Antibody Fv design against a Weeksellaceae thioredoxin

The target was thioredoxin from Weeksellaceae: MDLLEKIQSDKFYLIDFYAAWCAPCKMQVEILDDLQTKLPNHVEIIKIDVDLDKLNTIQFDAMYQVQGVPTLMLFHQGKLLWKHYGVKFGDDLLTIINQHVNN

The starting Fv, numbered sequentially along each chain, was: VH: EVQLLESGGGLVQPGGSLRLSCAASGFTFSKYPMYWVRQAPGKGLEWVSSINPVDGDTYYADSVKGRFTISRDNSKNTLYLQMNSLRAEDTAVYYCARRDFSPSSLEADYWGQGTLVTVSS VL: DIQMTQSPSSLSASVGDRVTITCRASQSVSFYLNWYQQKPGKAPKLLIYAADILNSGVPSRFSGSGSGTDFTLTISSLQPEDFATYYCQQFKYYPHTFGQGTKLEIK

The two are predicted to dock like this:
């Protein structure tokens, strides 16, 4: 999958860059799994293992700076709307997503 | 097809200034990081400067920090390197480059042909 | 700054030989490592990127391996056109430093 091509669509994409050895990333994945049940169909969550998907990781790091793991990025129509390094909890994350989706 | 063409090199006295240009075509210029690499005669490659596409942040080698300024004009698909307070050790061929390591990239790396800057009395 | 140290600095070998060039980073750069070939008077040419991915159009006798701090470029059967200087570059952290180069001469 070419992640740059995928994010060009009309959907909103919340991307989680994570690693299997990263303990905070496990917490973030659980938050995202719960969040996914609350999001509209035009918001899609994508999880990228930075060790297995080297090329998408390298390319997004070069363009947008993947500062470490976990890193979350929100995209719409190929534009970066919001980025966060570290865990982001579900209520805050839902608020941030809704602000961008409704604007 | 990706093309990068450097220009603006030449002979300049120490303390002088020069502006290099890199005309880009064949890709969406505004989306990609761009960078300058130089090579002094008979020496190895030295990364000089980079500019990020989204936030526009710039980065410099310590040897040029404070003297060189990288910039880009997305409306003209052109990368620039403004070189001030030039020194003899800045004598080199200067290459501009674009990198695209995405999974679908047809050509992962492009370099221009280079432009020679000579700093001499 | 991350120092990139190549070994050897120069090398002579015969056509058909297996050649190995190493690159060591002063701290981990993960897989953010490129290998370039440069012939006199020409711009560098990317051979390998992301430590082990062969660039399009590069002959299959070239290969890369390693991650973290230790990286290797291998030419499995040296050809006359492989006479060049080879550089590694890390691009994980600024400055994006190059190794000092390895000059390969063919006997």

Binding was never measured, and every structure and outcome here is a computed prediction.

Round 1 changed VH arginine 99 to serine and VH proline 103 to alanine, for a large predicted loss. In CDR-H3, Pro103 had rested against target Asp2, Leu55 and Asn56, while VH Arg99 only grazed target Gln59. The variant could not be placed reliably, so neither replacement could be singled out, and the starting design remained the parent.

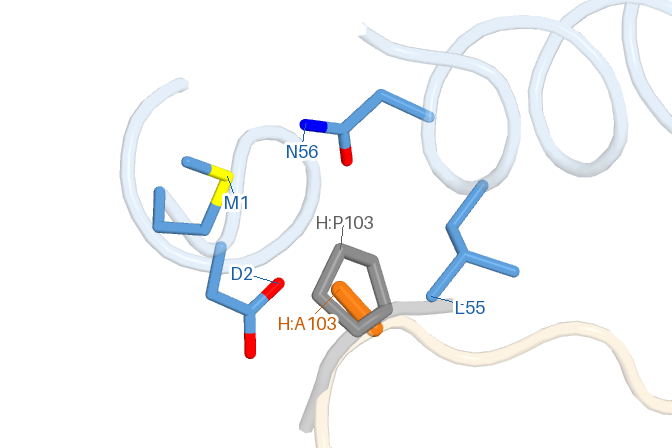
VH proline 103 to alanine, with the old side chain gray, the new one orange, and target Met1, Asp2, Leu55 and Asn56 blue. These views use one predicted model apiece and draw its polar contacts as dashes; the text follows the consensus of the predictions, so the two can differ.

Round 2, VH valine 54 to methionine with VL tyrosine 32 to alanine, underperformed in silico. VL Tyr32 in CDR-L1 had lain against target Ile58 and Asp61 and hydrogen-bonded to the latter, and alanine kept none of this. The binder shifted, and VH Met54 in CDR-H2 merely brushed target Gln8, Gln77 and Gly78, whereas valine had contacted target Tyr64. Neither replacement was kept.

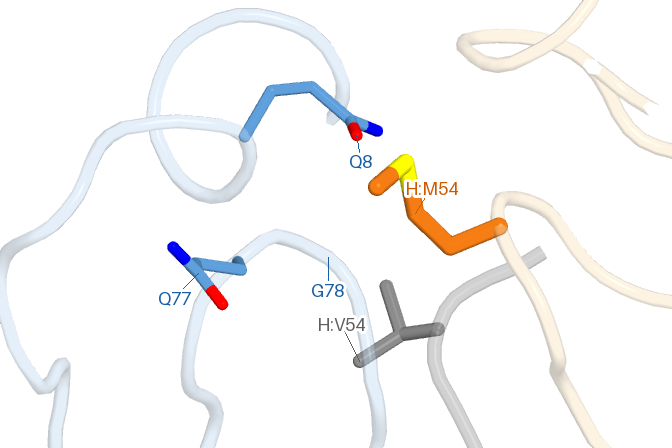
VH valine 54 to methionine near target Gln8, Gln77 and Gly78, with the old binder laid onto the new pose.

In round 3, VH proline 33 to leucine and VL phenylalanine 31 to tyrosine gave a predicted gain and formed the new parent. VL Tyr31 kept the ring's contacts with target Lys54 and Ile58, and its hydroxyl reached the backbone of target Val50. VH Leu33 in CDR-H1 gave up proline's contact with target Ala62, but VH Asn52 now hydrogen-bonded to the backbone of target Ala62 and Met63. Either replacement could have been responsible.

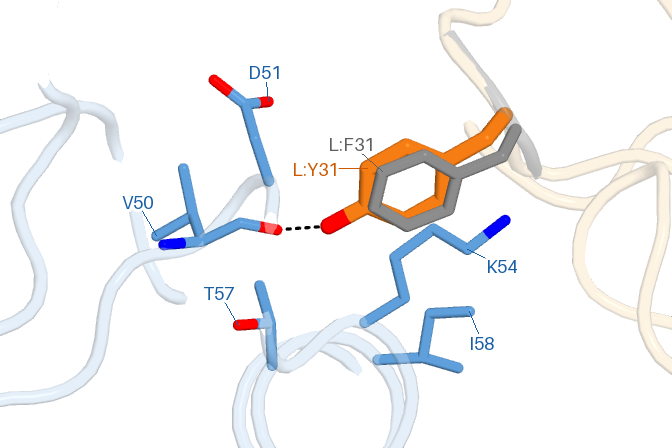
VL phenylalanine 31 to tyrosine beside target Val50, Lys54 and Ile58.

Round 4 changed VH aspartate 57 to asparagine, which was favored by the calculation and carried forward. Neither side chain at this CDR-H2 position made lasting contact with the target, and VH Ser102 lost a hydrogen bond to target Asp2, so the contacts did not explain the result. Removing a negative charge may have suited this acidic target.

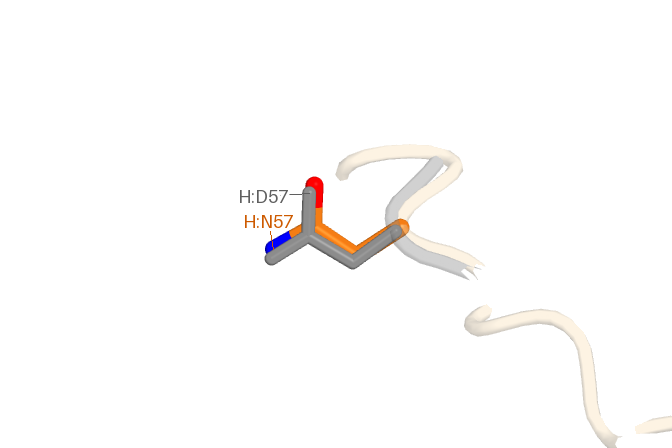
VH aspartate 57 to asparagine, with no target residue close enough to draw.

Round 5 paired VH proline 103 to tryptophan with VL tyrosine 32 to arginine, and the variant was expected to be a much weaker binder. VH Trp103 kept proline's partners and added hydrogen bonds to target Met1 and Asn56. VL Arg32 formed a salt bridge with target Asp61 but no longer covered target Ile58. Elsewhere, the backbone hydrogen bond from VH Ser104 to target Asp2 disappeared. The new polar contacts apparently could not make up for the disturbed fit.

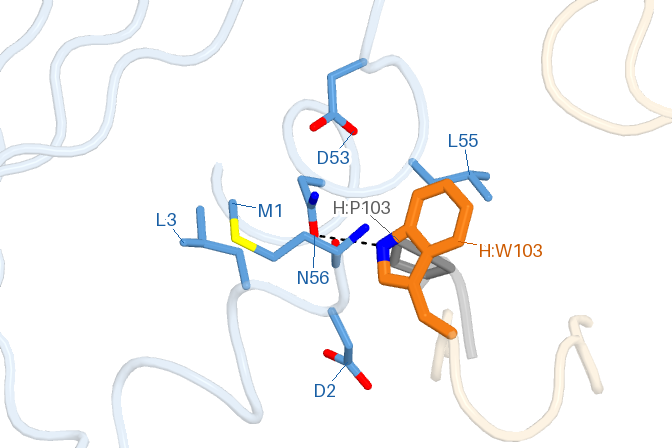
VH proline 103 to tryptophan among target Met1, Asp2, Leu55 and Asn56.

In round 6, VH proline 103 to asparagine alone produced a large predicted loss. Asparagine held only target Leu55, and the backbone hydrogen bonds from VH Phe101 to target Gln59 and from VH Ser104 to target Asp2 both broke. Proline's ring probably supplied a compact contact surface while holding the neighboring backbone in position.

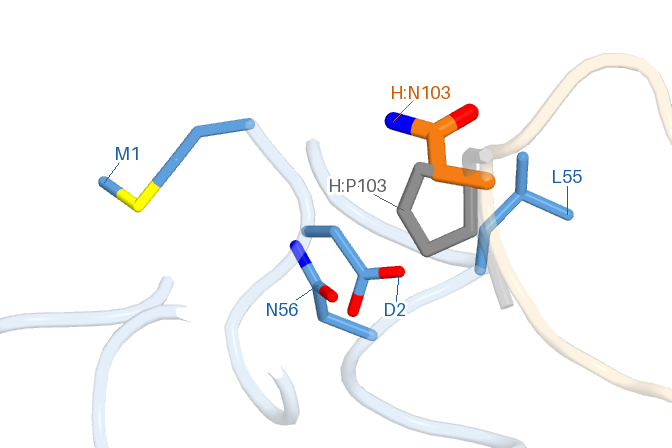
VH proline 103 to asparagine beside target Met1, Asp2, Leu55 and Asn56.

Round 7, VH serine 102 to asparagine, was disfavored by the calculation. The longer CDR-H3 side chain stayed against target Gln59 and also reached target Leu4, but VH Ser104 lost hydrogen bonds to target Asp2 and Glu5. The extra bulk may have nudged the loop out of place.

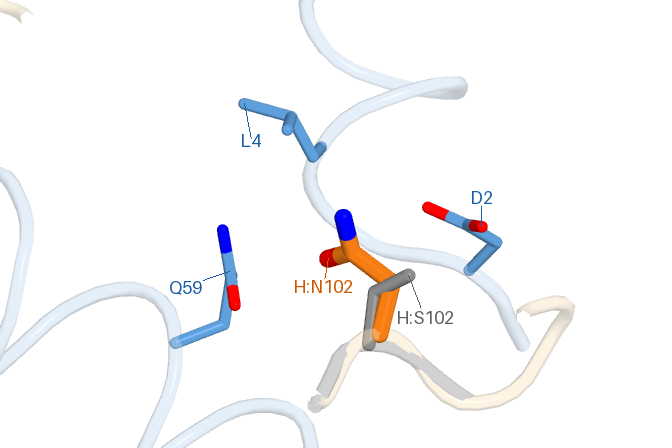
VH serine 102 to asparagine near target Asp2, Leu4 and Gln59.

Round 8 changed VH serine 102 to leucine and underperformed the parent by a wide margin in silico. Leucine still touched target Gln59, but VH Phe101 and Ser104 lost their backbone hydrogen bonds, and VH Pro103 came away from target Asp2. With both a polar and a nonpolar replacement disfavored, size seemed the likely constraint.

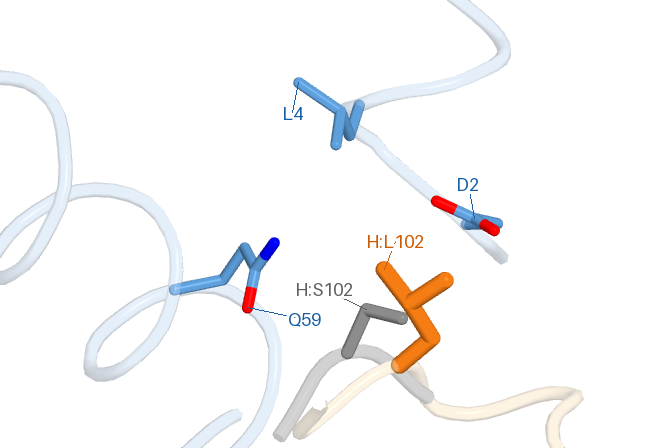
VH serine 102 to leucine near target Asp2, Leu4 and Gln59.

Round 9 combined VH serine 102 to leucine with VL phenylalanine 91 to valine, and the calculation strongly disfavored the pair. VH Leu102 touched target Leu55 and Gln59, but its CDR-H3 neighbors again lost contacts. In CDR-L3, valine fell short of target Ile58, which the phenyl ring had reached. Since the leucine alone had already caused a large predicted loss, the cost of the valine remained unclear.

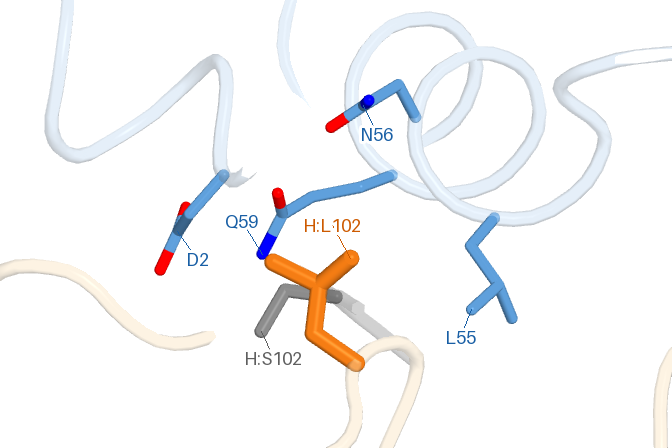
VH serine 102 to leucine with target Asp2, Leu55, Asn56 and Gln59.

In round 10, VH aspartate 55 to isoleucine and VH serine 102 to proline brought a large predicted loss. VH Ile55 dropped a marginal contact with target Gln65. VH Pro102 met target Leu4, Gln59 and Met63, yet VH Phe101 lost its backbone hydrogen bond and VH Pro103 left target Asp2 and Asn56. Proline restricts the backbone and lacks an amide hydrogen, which may have distorted the loop.

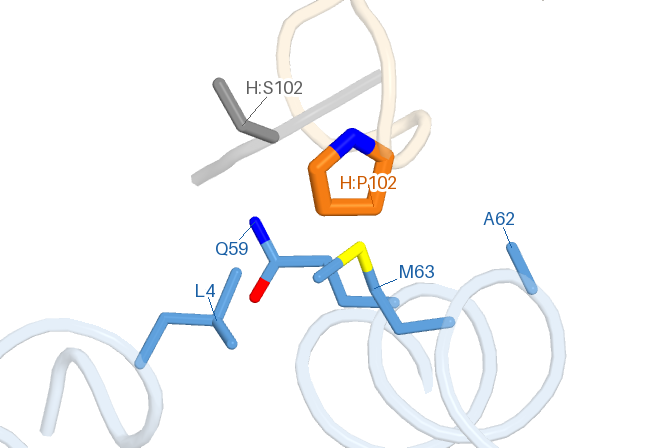
VH serine 102 to proline near target Leu4, Gln59, Ala62 and Met63, with the old binder laid onto the new pose.

Round 11 changed VH aspartate 100 to glutamine and VL aspartate 52 to arginine, and a much weaker binder was expected. In the parent, VH Asp100 only skimmed target Gln59, whereas VL Asp52 in CDR-L2 formed a salt bridge with target Lys54. Arginine could have repelled that lysine, but no dependable model of the complex emerged to show it.

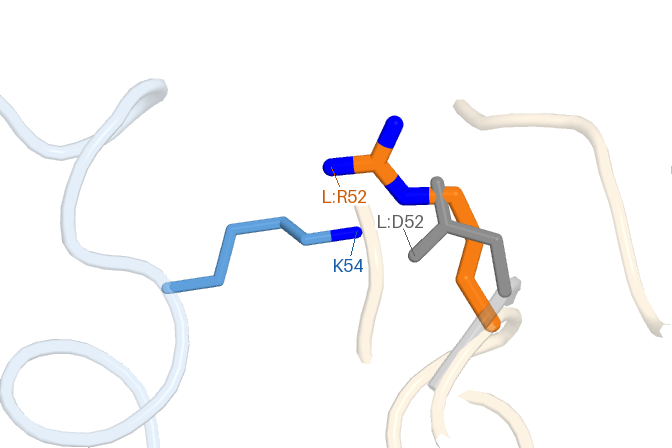
VL aspartate 52 to arginine beside target Lys54, with the variant laid onto the parent's pose.

Round 12, VL tyrosine 32 to lysine with VL aspartate 52 to phenylalanine, underperformed heavily in silico. The binder's position was again uncertain. The pair removed both the ring that had covered target Ile58 and the charge that had matched target Lys54, and either loss could have mattered.

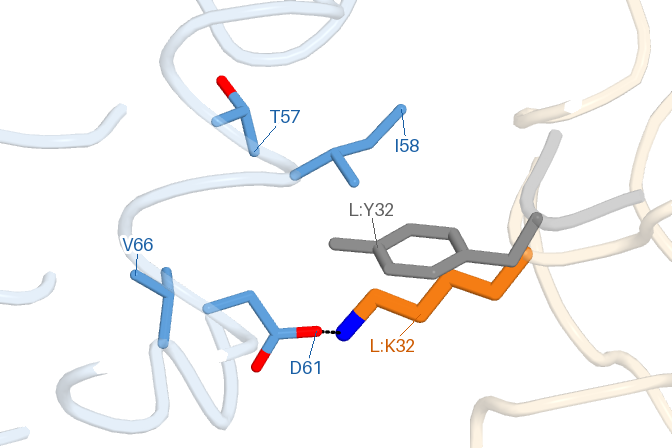
VL tyrosine 32 to lysine near target Thr57, Ile58, Asp61 and Val66.

In round 13, VH valine 54 to tryptophan and VL isoleucine 53 to valine left the prediction about level, so the parent stayed. VH Trp54 kept target Met63 and traded target Tyr64 for Ala62, while the shorter VL Val53 only just reached target Leu55. VH Asn52 and Phe101 lost hydrogen bonds, perhaps offset by the latter settling against target Gln59 and Ala62.

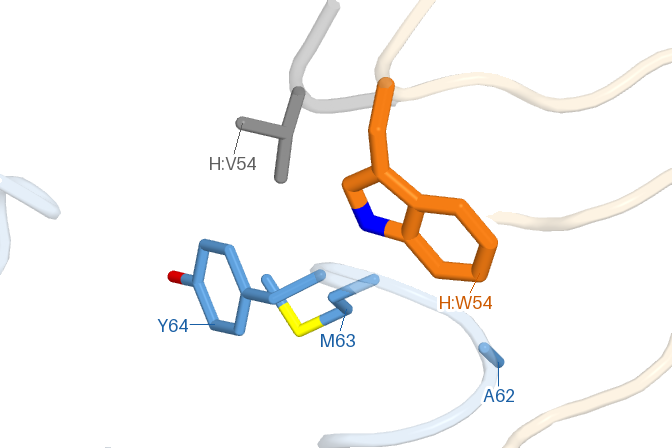
VH valine 54 to tryptophan beside target Ala62, Met63 and Tyr64.

Round 14 changed VL tyrosine 49 to glutamine, for a predicted loss. This framework position still contacted target Leu55, but a flexible amide probably covered the leucine less well than an aromatic ring. CDR-H3 also rearranged its contacts, gaining some but losing the backbone bond from VH Ser104 to target Asp2.

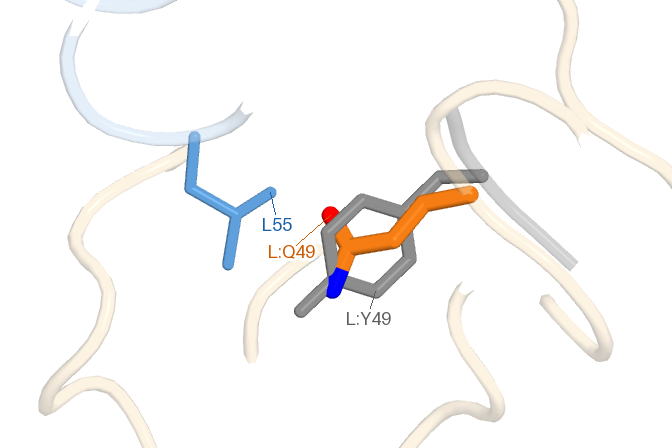
VL tyrosine 49 to glutamine beside target Leu55.

Round 15, VL valine 29 to isoleucine, roughly matched the parent in silico and was not kept. Neither residue at this CDR-L1 position engaged the target steadily, and a new contact between VL Ala50 and target Lys54 made no evident difference.

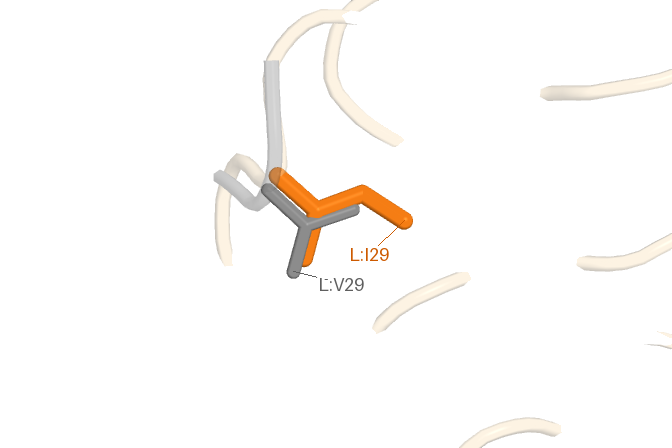
VL valine 29 to isoleucine, with no target residue near enough to show.

Round 16 changed VH leucine 106 to lysine and VL leucine 33 to phenylalanine, and the pair outperformed the parent in silico and was kept. Neither position, in CDR-H3 and CDR-L1 respectively, held a stable target contact before or after. VH Ser102 regained its hydrogen bond to target Asp2, but that bond had not tracked earlier outcomes. An indirect effect on loop shape or charge was possible, though the contacts left the cause open.

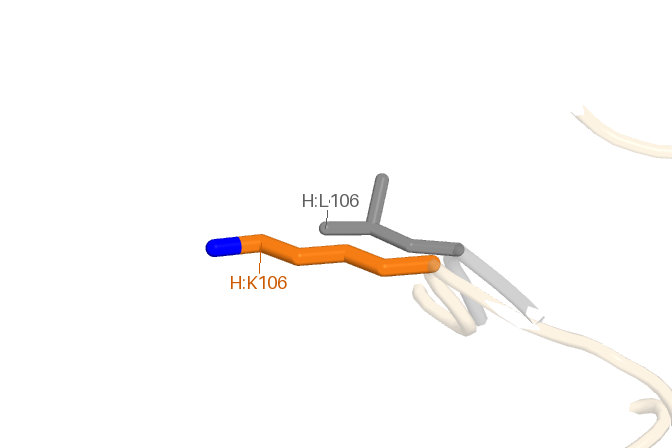
VH leucine 106 to lysine, with no target residue within drawing range.

The round 16 design was the best overall and was expected to be a much stronger binder than the start. It carried VH Leu33, Asn57 and Lys106 with VL Tyr31 and Phe33: VH: EVQLLESGGGLVQPGGSLRLSCAASGFTFSKYLMYWVRQAPGKGLEWVSSINPVDGNTYYADSVKGRFTISRDNSKNTLYLQMNSLRAEDTAVYYCARRDFSPSSKEADYWGQGTLVTVSS VL: DIQMTQSPSSLSASVGDRVTITCRASQSVSYYFNWYQQKPGKAPKLLIYAADILNSGVPSRFSGSGSGTDFTLTISSLQPEDFATYYCQQFKYYPHTFGQGTKLEIK

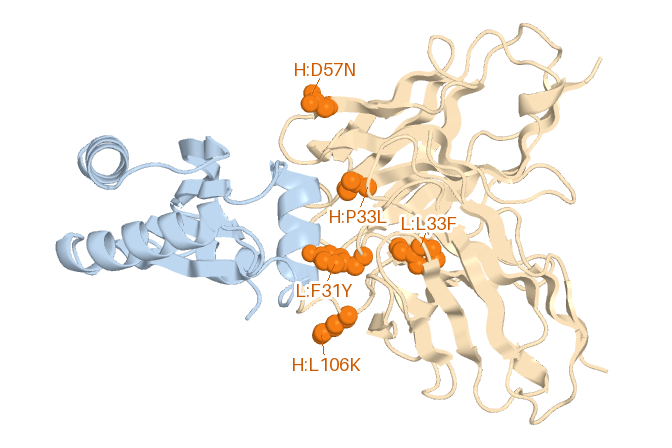
The final complex, with the target pale blue, the binder pale orange, and side chains that differ from the start as orange spheres.

The predictions favored a compact CDR-H3 tip, with a small serine at VH 102 and proline at VH 103, flanked by VH Phe101 and Ser104 making backbone hydrogen bonds to target Gln59 and Asp2. They also favored aromatic cover for the target helix, with VL Tyr49 on target Leu55 and VL Tyr31, Tyr32 and Phe91 around target Ile58, although only VL Tyr49 was tested alone. Polar partners completed the preferred interface: VL Asp52 for target Lys54, VL Tyr32 and Lys92 for target Asp61, and VL Tyr31 and VH Asn52 for the target backbone. Replacements outside the contact surface that made the binder's net charge more positive also accompanied predicted gains.

The calculation disfavored enlarging VH Ser102, replacing VH Pro103 or VL Tyr49, and every pair that removed VL Tyr32 or Asp52. New side-chain contacts did not compensate in variants where CDR-H3 lost its backbone bond to target Asp2.